Substitutions in a nanobody against an Mrr-like N-terminal domain

The target, a bacterial restriction system protein with an Mrr-like N-terminal domain: MKTKRALTDWVLEALKALGGTGMPEQVGKYIWEHHQAELESSDSLFYTWQYDIRWAVKKLRDAGKIAPGEQNRTGKPWVLVQPGRTRR

The starting nanobody: DVQLVESGGGSVQAGGSLRLSCAASGRILGSYVLAWFRQAPGKEREFVVAINQSRGKTSYADSVKGRFTISVDNAKDTVYLQMNSLKPEDTAVYYCAAYPLGGDDFLRSFYWGLGTQVTVSS

Here is the predicted structure of the unmutated complex.
Amino acid sequence: MKTKRALTDWVLEALKALGGTGMPEQVGKYIWEHHQAELESSDSLFYTWQYDIRWAVKKLRDAGKIAPGEQNRTGKPWVLVQPGRTRR
Amino acid sequence: DVQLVESGGGSVQAGGSLRLSCAASGRILGSYVLAWFRQAPGKEREFVVAINQSRGKTSYADSVKGRFTISVDNAKDTVYLQMNSLKPEDTAVYYCAAYPLGGDDFLRSFYWGLGTQVTVSS
Repeated sequence: MKTKRALTDWVLEALKALGGTGMPEQVGKYIWEHHQAELESSDSLFYTWQYDIRWAVKKLRDAGKIAPGEQNRTGKPWVLVQPGRTRR
Repeated sequence: DVQLVESGGGSVQAGGSLRLSCAASGRILGSYVLAWFRQAPGKEREFVVAINQSRGKTSYADSVKGRFTISVDNAKDTVYLQMNSLKPEDTAVYYCAAYPLGGDDFLRSFYWGLGTQVTVSS
């Protein structure tokens, strides 16, 4: 049974498939299309995943895997941090 | 377009009961998730219960199983939350929500009510 922790893996997977950048709507669509069976076999995650994805993105930002979002602005994409992007 | 208005909140002693109502001003689609969330002071908003009528699946948070019951009156486009055996830790603002399953309308079609306060005194 999947928990909301799986969402961190699925957000990364979605962003990679989208070329390193994706709007939240695109990420959500990807997760539903590719992980629907796992969501449907879950208990509460089946209903909460669209709400819980914000937690997952925050965890990824805190781990340095998604670029810092200064604010949760409408129309802003989620962006993978590329290896070595922050190096000088 | 769906608008949600909660009512039925109030103060009750521990062990008591309350019934919340959530009136929808639009049509509730059969494919929508109908849900209750709550937010206690200083805490994140948390899931309480959800139902999707087309899937016939209901899921309760562990903390409310056996005490809370969601129901839907489709003729009135109204969602109910029957809360029994209330505890002080159930004190929160309760929010009704409606949103589609799937990712096509992700985040854009989350409809939230303004919330109704529930206070449970020990």

The site is largely helical, with an exposed aromatic patch (target F46, Y47 and Y51) beside acidic E40 and D43. The binder's CDR2 meets the acids and Y47, its framework covers Y51, and CDR3 reaches toward G28, W49 and Q50. Both chains are numbered sequentially, without an antibody scheme, and all substitutions are in the binder. Every structure and outcome here is a computed prediction, not a measurement.

1. Changing V to A at position 33, L to I at position 101 and D to R at position 104 gives a variant that outperforms the starting sequence in silico. In CDR1, A33 still touches target Y47. In CDR3, I101 adds target W32 and Y47 to leucine's F46 contact, plus a backbone hydrogen bond to Q50, while R104 finds no steady partner. Position 101 is a plausible but unproven source of the gain. This becomes the parent sequence.

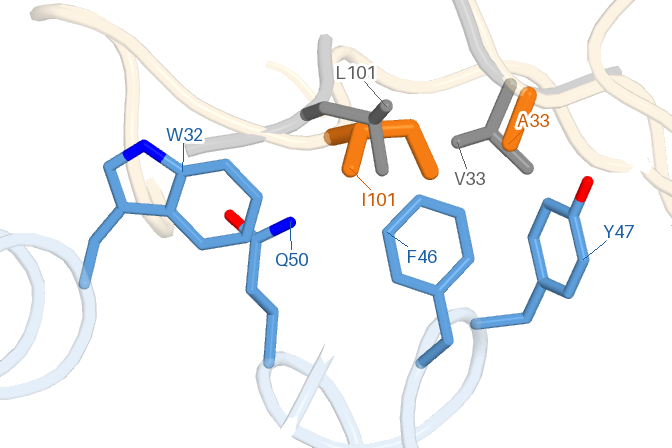
L to I at position 101 and V to A at position 33 near target W32, F46, Y47 and Q50, with old side chains gray, new ones orange and target residues blue. The close-ups each come from a single predicted structure, whose polar contacts are dashed; the text counts only contacts that most of the models share.

2. With F to L at position 106, R to K at position 108 and F to R at position 110, the variant underperforms badly in silico. L106 loses target G28, K29 and W49, K108 leaves E25, and R110 only grazes Q50. The pose shifts, perhaps because CDR3 has given up two aromatic rings. The parent sequence stays.

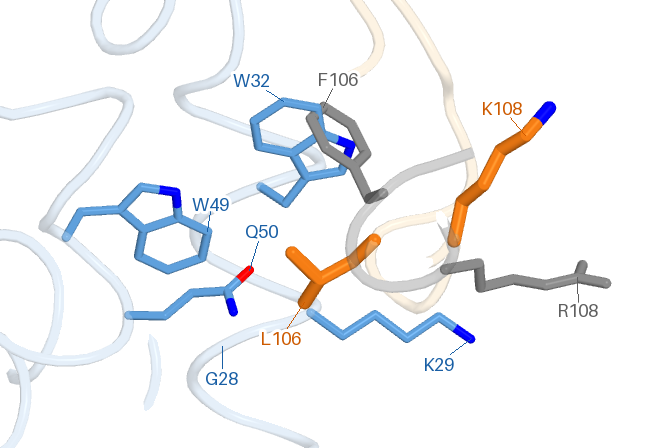
F to L at position 106 and R to K at position 108 near target G28, W32 and W49, with the old binder superposed on the new pose.

3. N to L at position 52, paired with P to Y at position 100, outperforms the parent sequence in silico. L52 keeps its hold on target Y47 and adds F46, a natural neighbor for a hydrophobic side chain. Y100 retains the backbone hydrogen bond to target Q50, and binder L107 gains target W78. Either substitution could be responsible, and both carry forward.

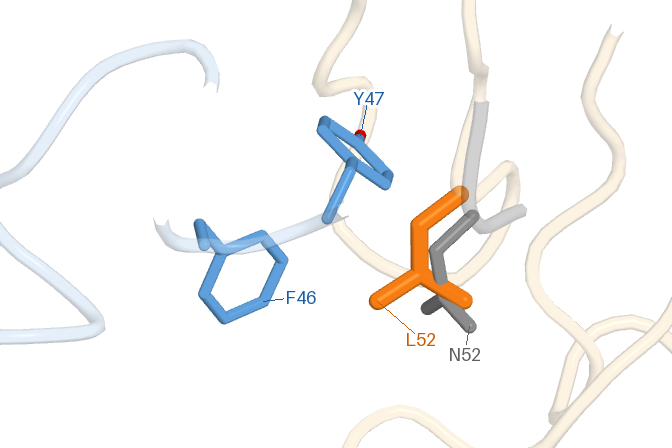
N to L at position 52 beside target F46 and Y47.

4. Substituting S to N at position 59 and F to N at position 106 underperforms by a wide margin in silico. N59 still hydrogen-bonds to target D43, but small, polar N106 loses K29 and W32. Binder A33 and L52 also come off target Y47, so the disturbance extends beyond the substituted positions.

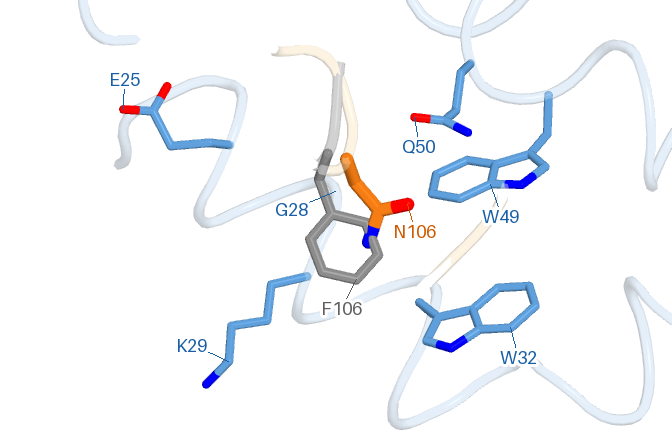
F to N at position 106 near target G28, K29, W32 and W49.

5. On its own, K to R at position 57 outperforms the parent sequence in silico. Arginine preserves lysine's hydrogen bonds to the backbone of target E40 and S42, and its packing on F46 and Y47, while adding a salt bridge to E40. The longer reach and extra donors of the guanidinium probably explain the gain. R57 joins the parent sequence.

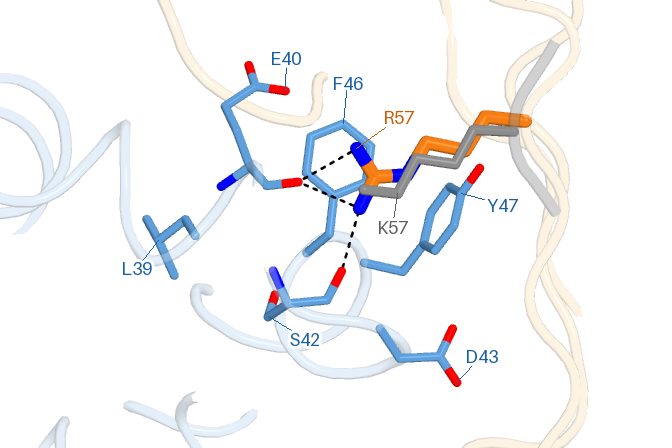
K to R at position 57 among target E40, S42, F46 and Y47.

6. I to V at position 101 matches the parent sequence in silico. Valine loses target W32 but keeps F46, Y47 and the backbone hydrogen bonds to W49 and Q50, suggesting that this W32 contact is dispensable. Isoleucine is retained.

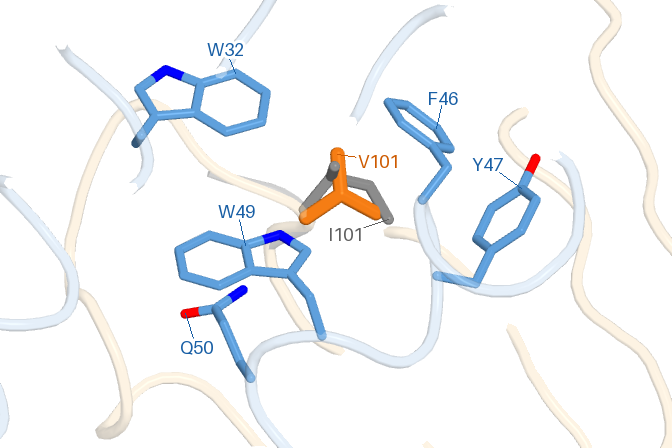
I to V at position 101 near target W32, F46, Y47 and Q50.

7. Combining G to R at position 30 with R to S at position 108 makes little difference in silico. Position 30 has no steady contact either way. The salt bridges from binder R108 to target E25 and binder K65 to target D43 both disappear without evident cost. Neither substitution is kept.

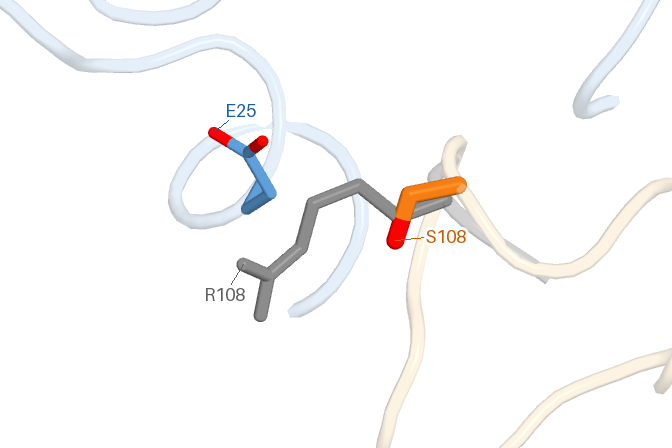
R to S at position 108 beside target E25.

8. D to N at position 105, again with R to S at position 108, performs on a par with the parent sequence in silico. Residue 105 goes from grazing target Q50 to grazing E25, which S108 also only brushes. Neither charge seems important, and the parent sequence stands.

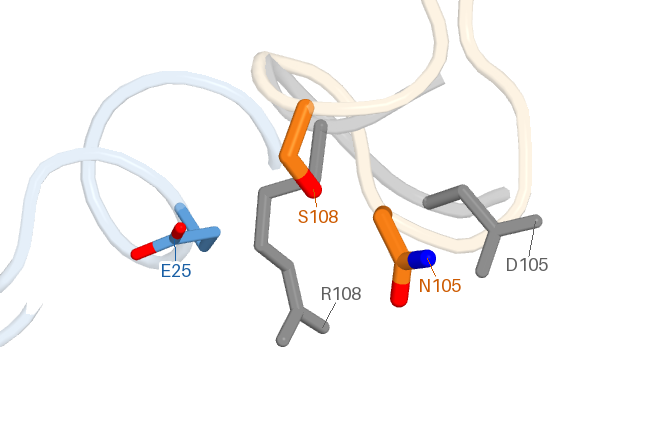
R to S at position 108 and D to N at position 105 near target E25.

9. A variant with R to E at position 57, Y to E at position 99 and G to N at position 102 underperforms severely in silico. The model cannot place it reliably, so its contacts are unknown. In the parent sequence, R57 pairs with target E40, Y99 lies on Y47, and G102 skirts W32. Repulsion from E40 is one possible cause.

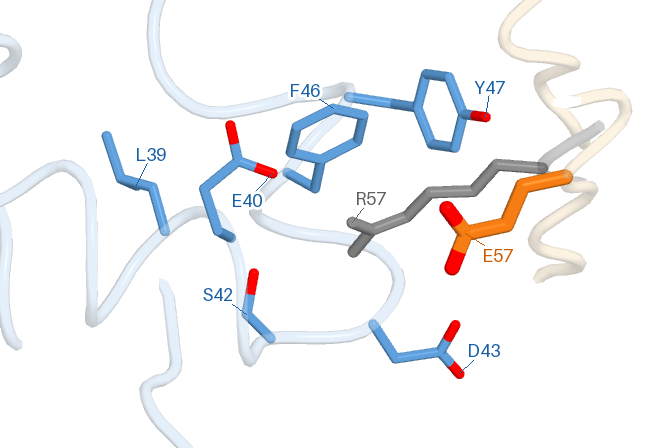
R to E at position 57 near target E40, D43 and Y47, with the variant superposed on the earlier pose.

10. I to L at position 101 with F to V at position 110 underperforms heavily in silico. Leucine keeps target F46 and Y47 but loses W32 and both backbone hydrogen bonds. V110 seems too short to reach target Q50 and Y51, and binder F106 slips off K29 and W32. Either substitution may unsettle CDR3.

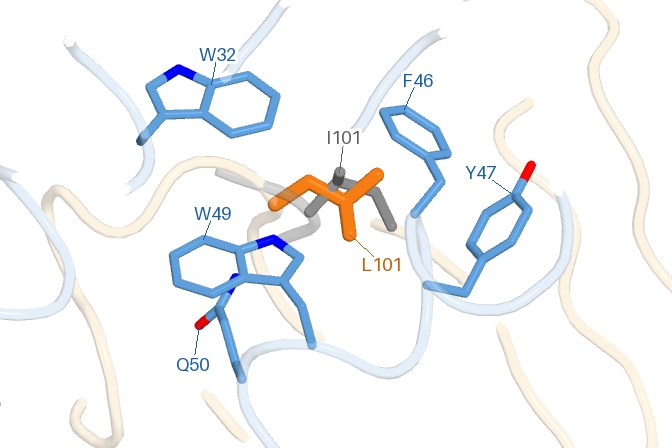
I to L at position 101 near target W32, F46, W49 and Q50.

11. Alone, R to S at position 108 is level with the parent sequence in silico. Serine gives up both packing and the salt bridge with target E25, so that ion pair appears to contribute little, as is common at solvent-exposed edges. R108 remains.

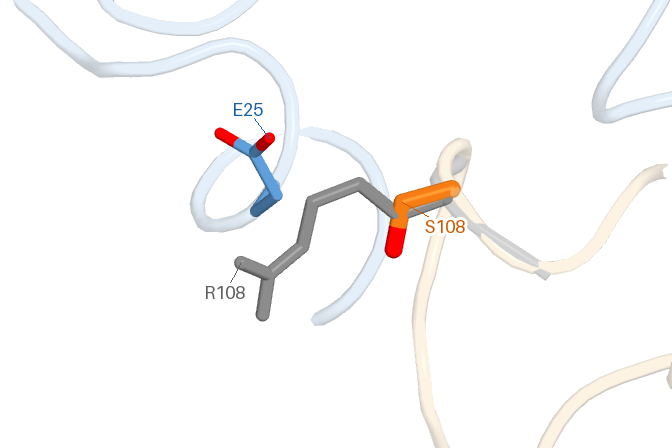
R to S at position 108 next to target E25.

12. Together, I to L at position 101, G to S at position 102 and F to Y at position 106 underperform in silico. S102 gains a hydrogen bond to target W32, but Y106 trades K29, W32 and W49 for P24, E25, Q50 and I53. L101 again lacks its backbone hydrogen bonds, and binder R57 loses its salt bridge. The new contacts apparently fail to compensate.

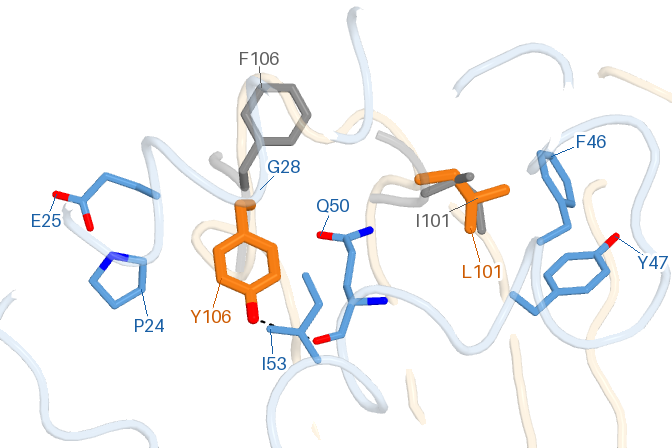
F to Y at position 106 and I to L at position 101 near target P24, E25, F46 and Q50.

13. R to H at position 55, I to M at position 101 and F to T at position 106 yield a variant that greatly underperforms in silico. Neither H55 nor binder R57 forms a salt bridge with target E40. M101 loses the backbone hydrogen bonds, and T106 leaves K29, W32 and W49 for P24 and I53. With both loops affected, no single cause stands out.

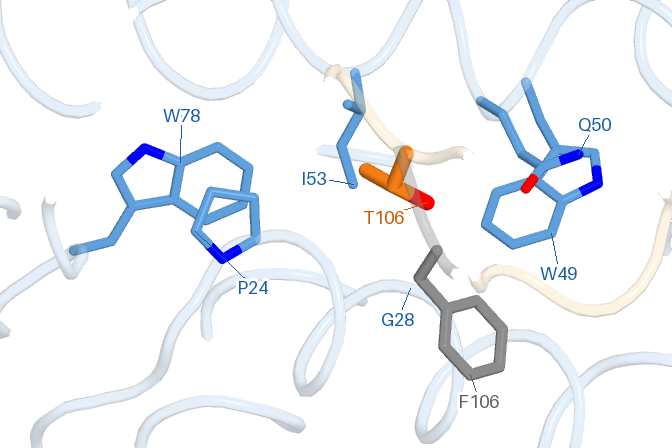
F to T at position 106 near target P24, G28 and I53, with the old binder superposed on the new pose.

14. The pairing of I to P at position 51 and L to V at position 107 underperforms drastically in silico. No dependable pose emerges. Binder I51 only brushes the target, but proline could distort the strand entering CDR2. Valine may also be too short to replace L107 against target P24, I53 and W78.

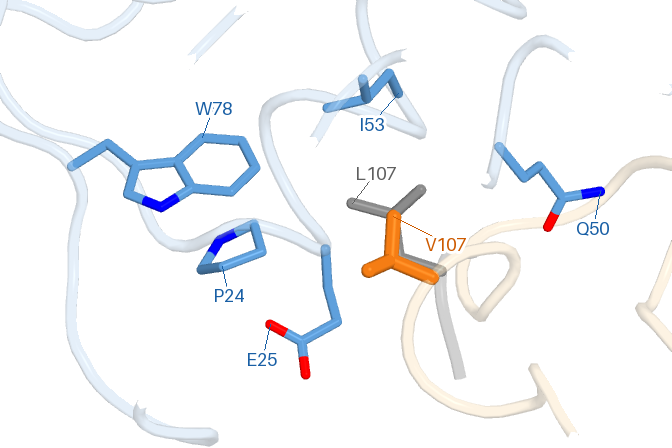
L to V at position 107 near target P24, I53 and W78.

15. With L to Y at position 52 and S to N at position 59, the variant underperforms sharply in silico. Y52 still contacts target F46 and Y47 but loses its backbone hydrogen bond, and N59 loses the bond to S44. Binder R57 gives up its salt bridge and its Y47 packing, possibly because larger neighbors crowd CDR2.

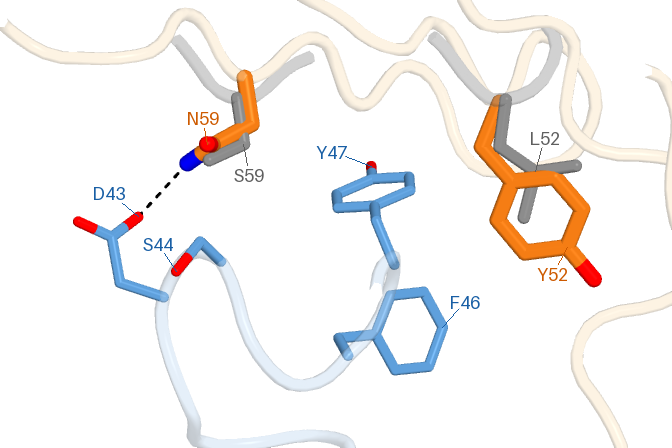
S to N at position 59 and L to Y at position 52 near target D43, S44, F46 and Y47.

16. By itself, R to D at position 57 strongly underperforms in silico. Aspartate holds target Y47 but loses E40, S42 and F46. A short, negative side chain cannot donate hydrogen bonds to backbone carbonyls and likely repels E40, consistent with the earlier variant carrying glutamate here.

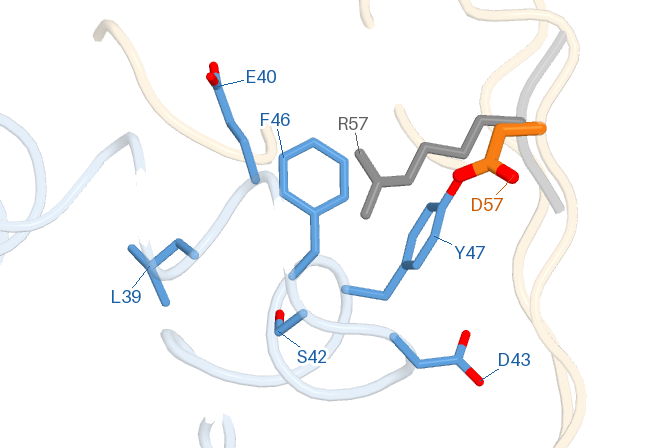
R to D at position 57 near target E40, S42, F46 and Y47.

17. L to I at position 52 plus S to T at position 59 underperforms in silico. Packing largely survives, but I52 loses its backbone hydrogen bond to target Y47, and T59 loses the bonds to D43 and S44. Beta branching at either position may disturb the close fit those bonds need.

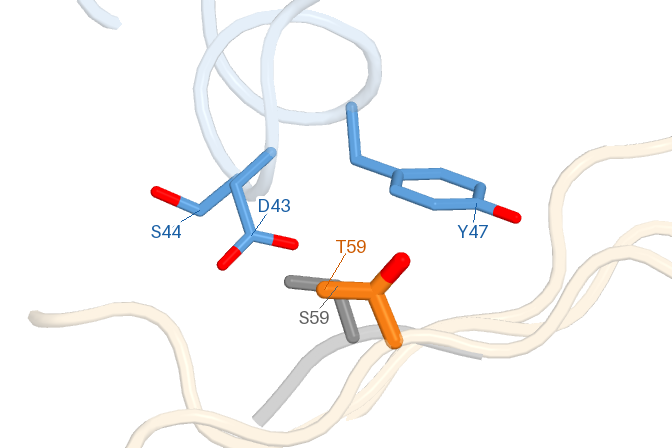
S to T at position 59 beside target D43, S44 and Y47.

The best design is variant 5, carrying A33, L52, R57, Y100, I101 and R104. It far outperforms the starting nanobody in silico, with a confidently predicted interface.

Its sequence: DVQLVESGGGSVQAGGSLRLSCAASGRILGSYALAWFRQAPGKEREFVVAILQSRGRTSYADSVKGRFTISVDNAKDTVYLQMNSLKPEDTAVYYCAAYYIGGRDFLRSFYWGLGTQVTVSS

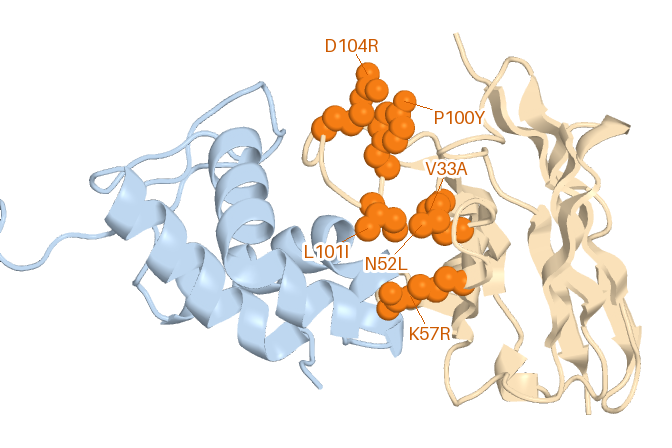
The final complex, with the target pale blue, the binder pale orange and side chains that differ from the start as orange spheres.

The predictions favor a binder that surrounds target F46 and Y47 with hydrophobic side chains and hydrogen bonds while offering positive charge to E40. The clearest preference is binder position 57, where arginine beats lysine and acids are to be avoided. Nearby, they favor leucine at 52, a small serine at 59 against target D43 and S44, and beta-branched isoleucine or valine at 101.

In CDR3, the favored arrangement has binder F106 against target W32 and W49, L107 against I53 and W78, and F110 joining the framework over Y51. Every variant replacing one of these underperforms, although each carries other substitutions too. Charge at binder position 108 appears optional. The predictions argue against shrinking those large CDR3 side chains or putting bulkier residues at 52 and 59 together.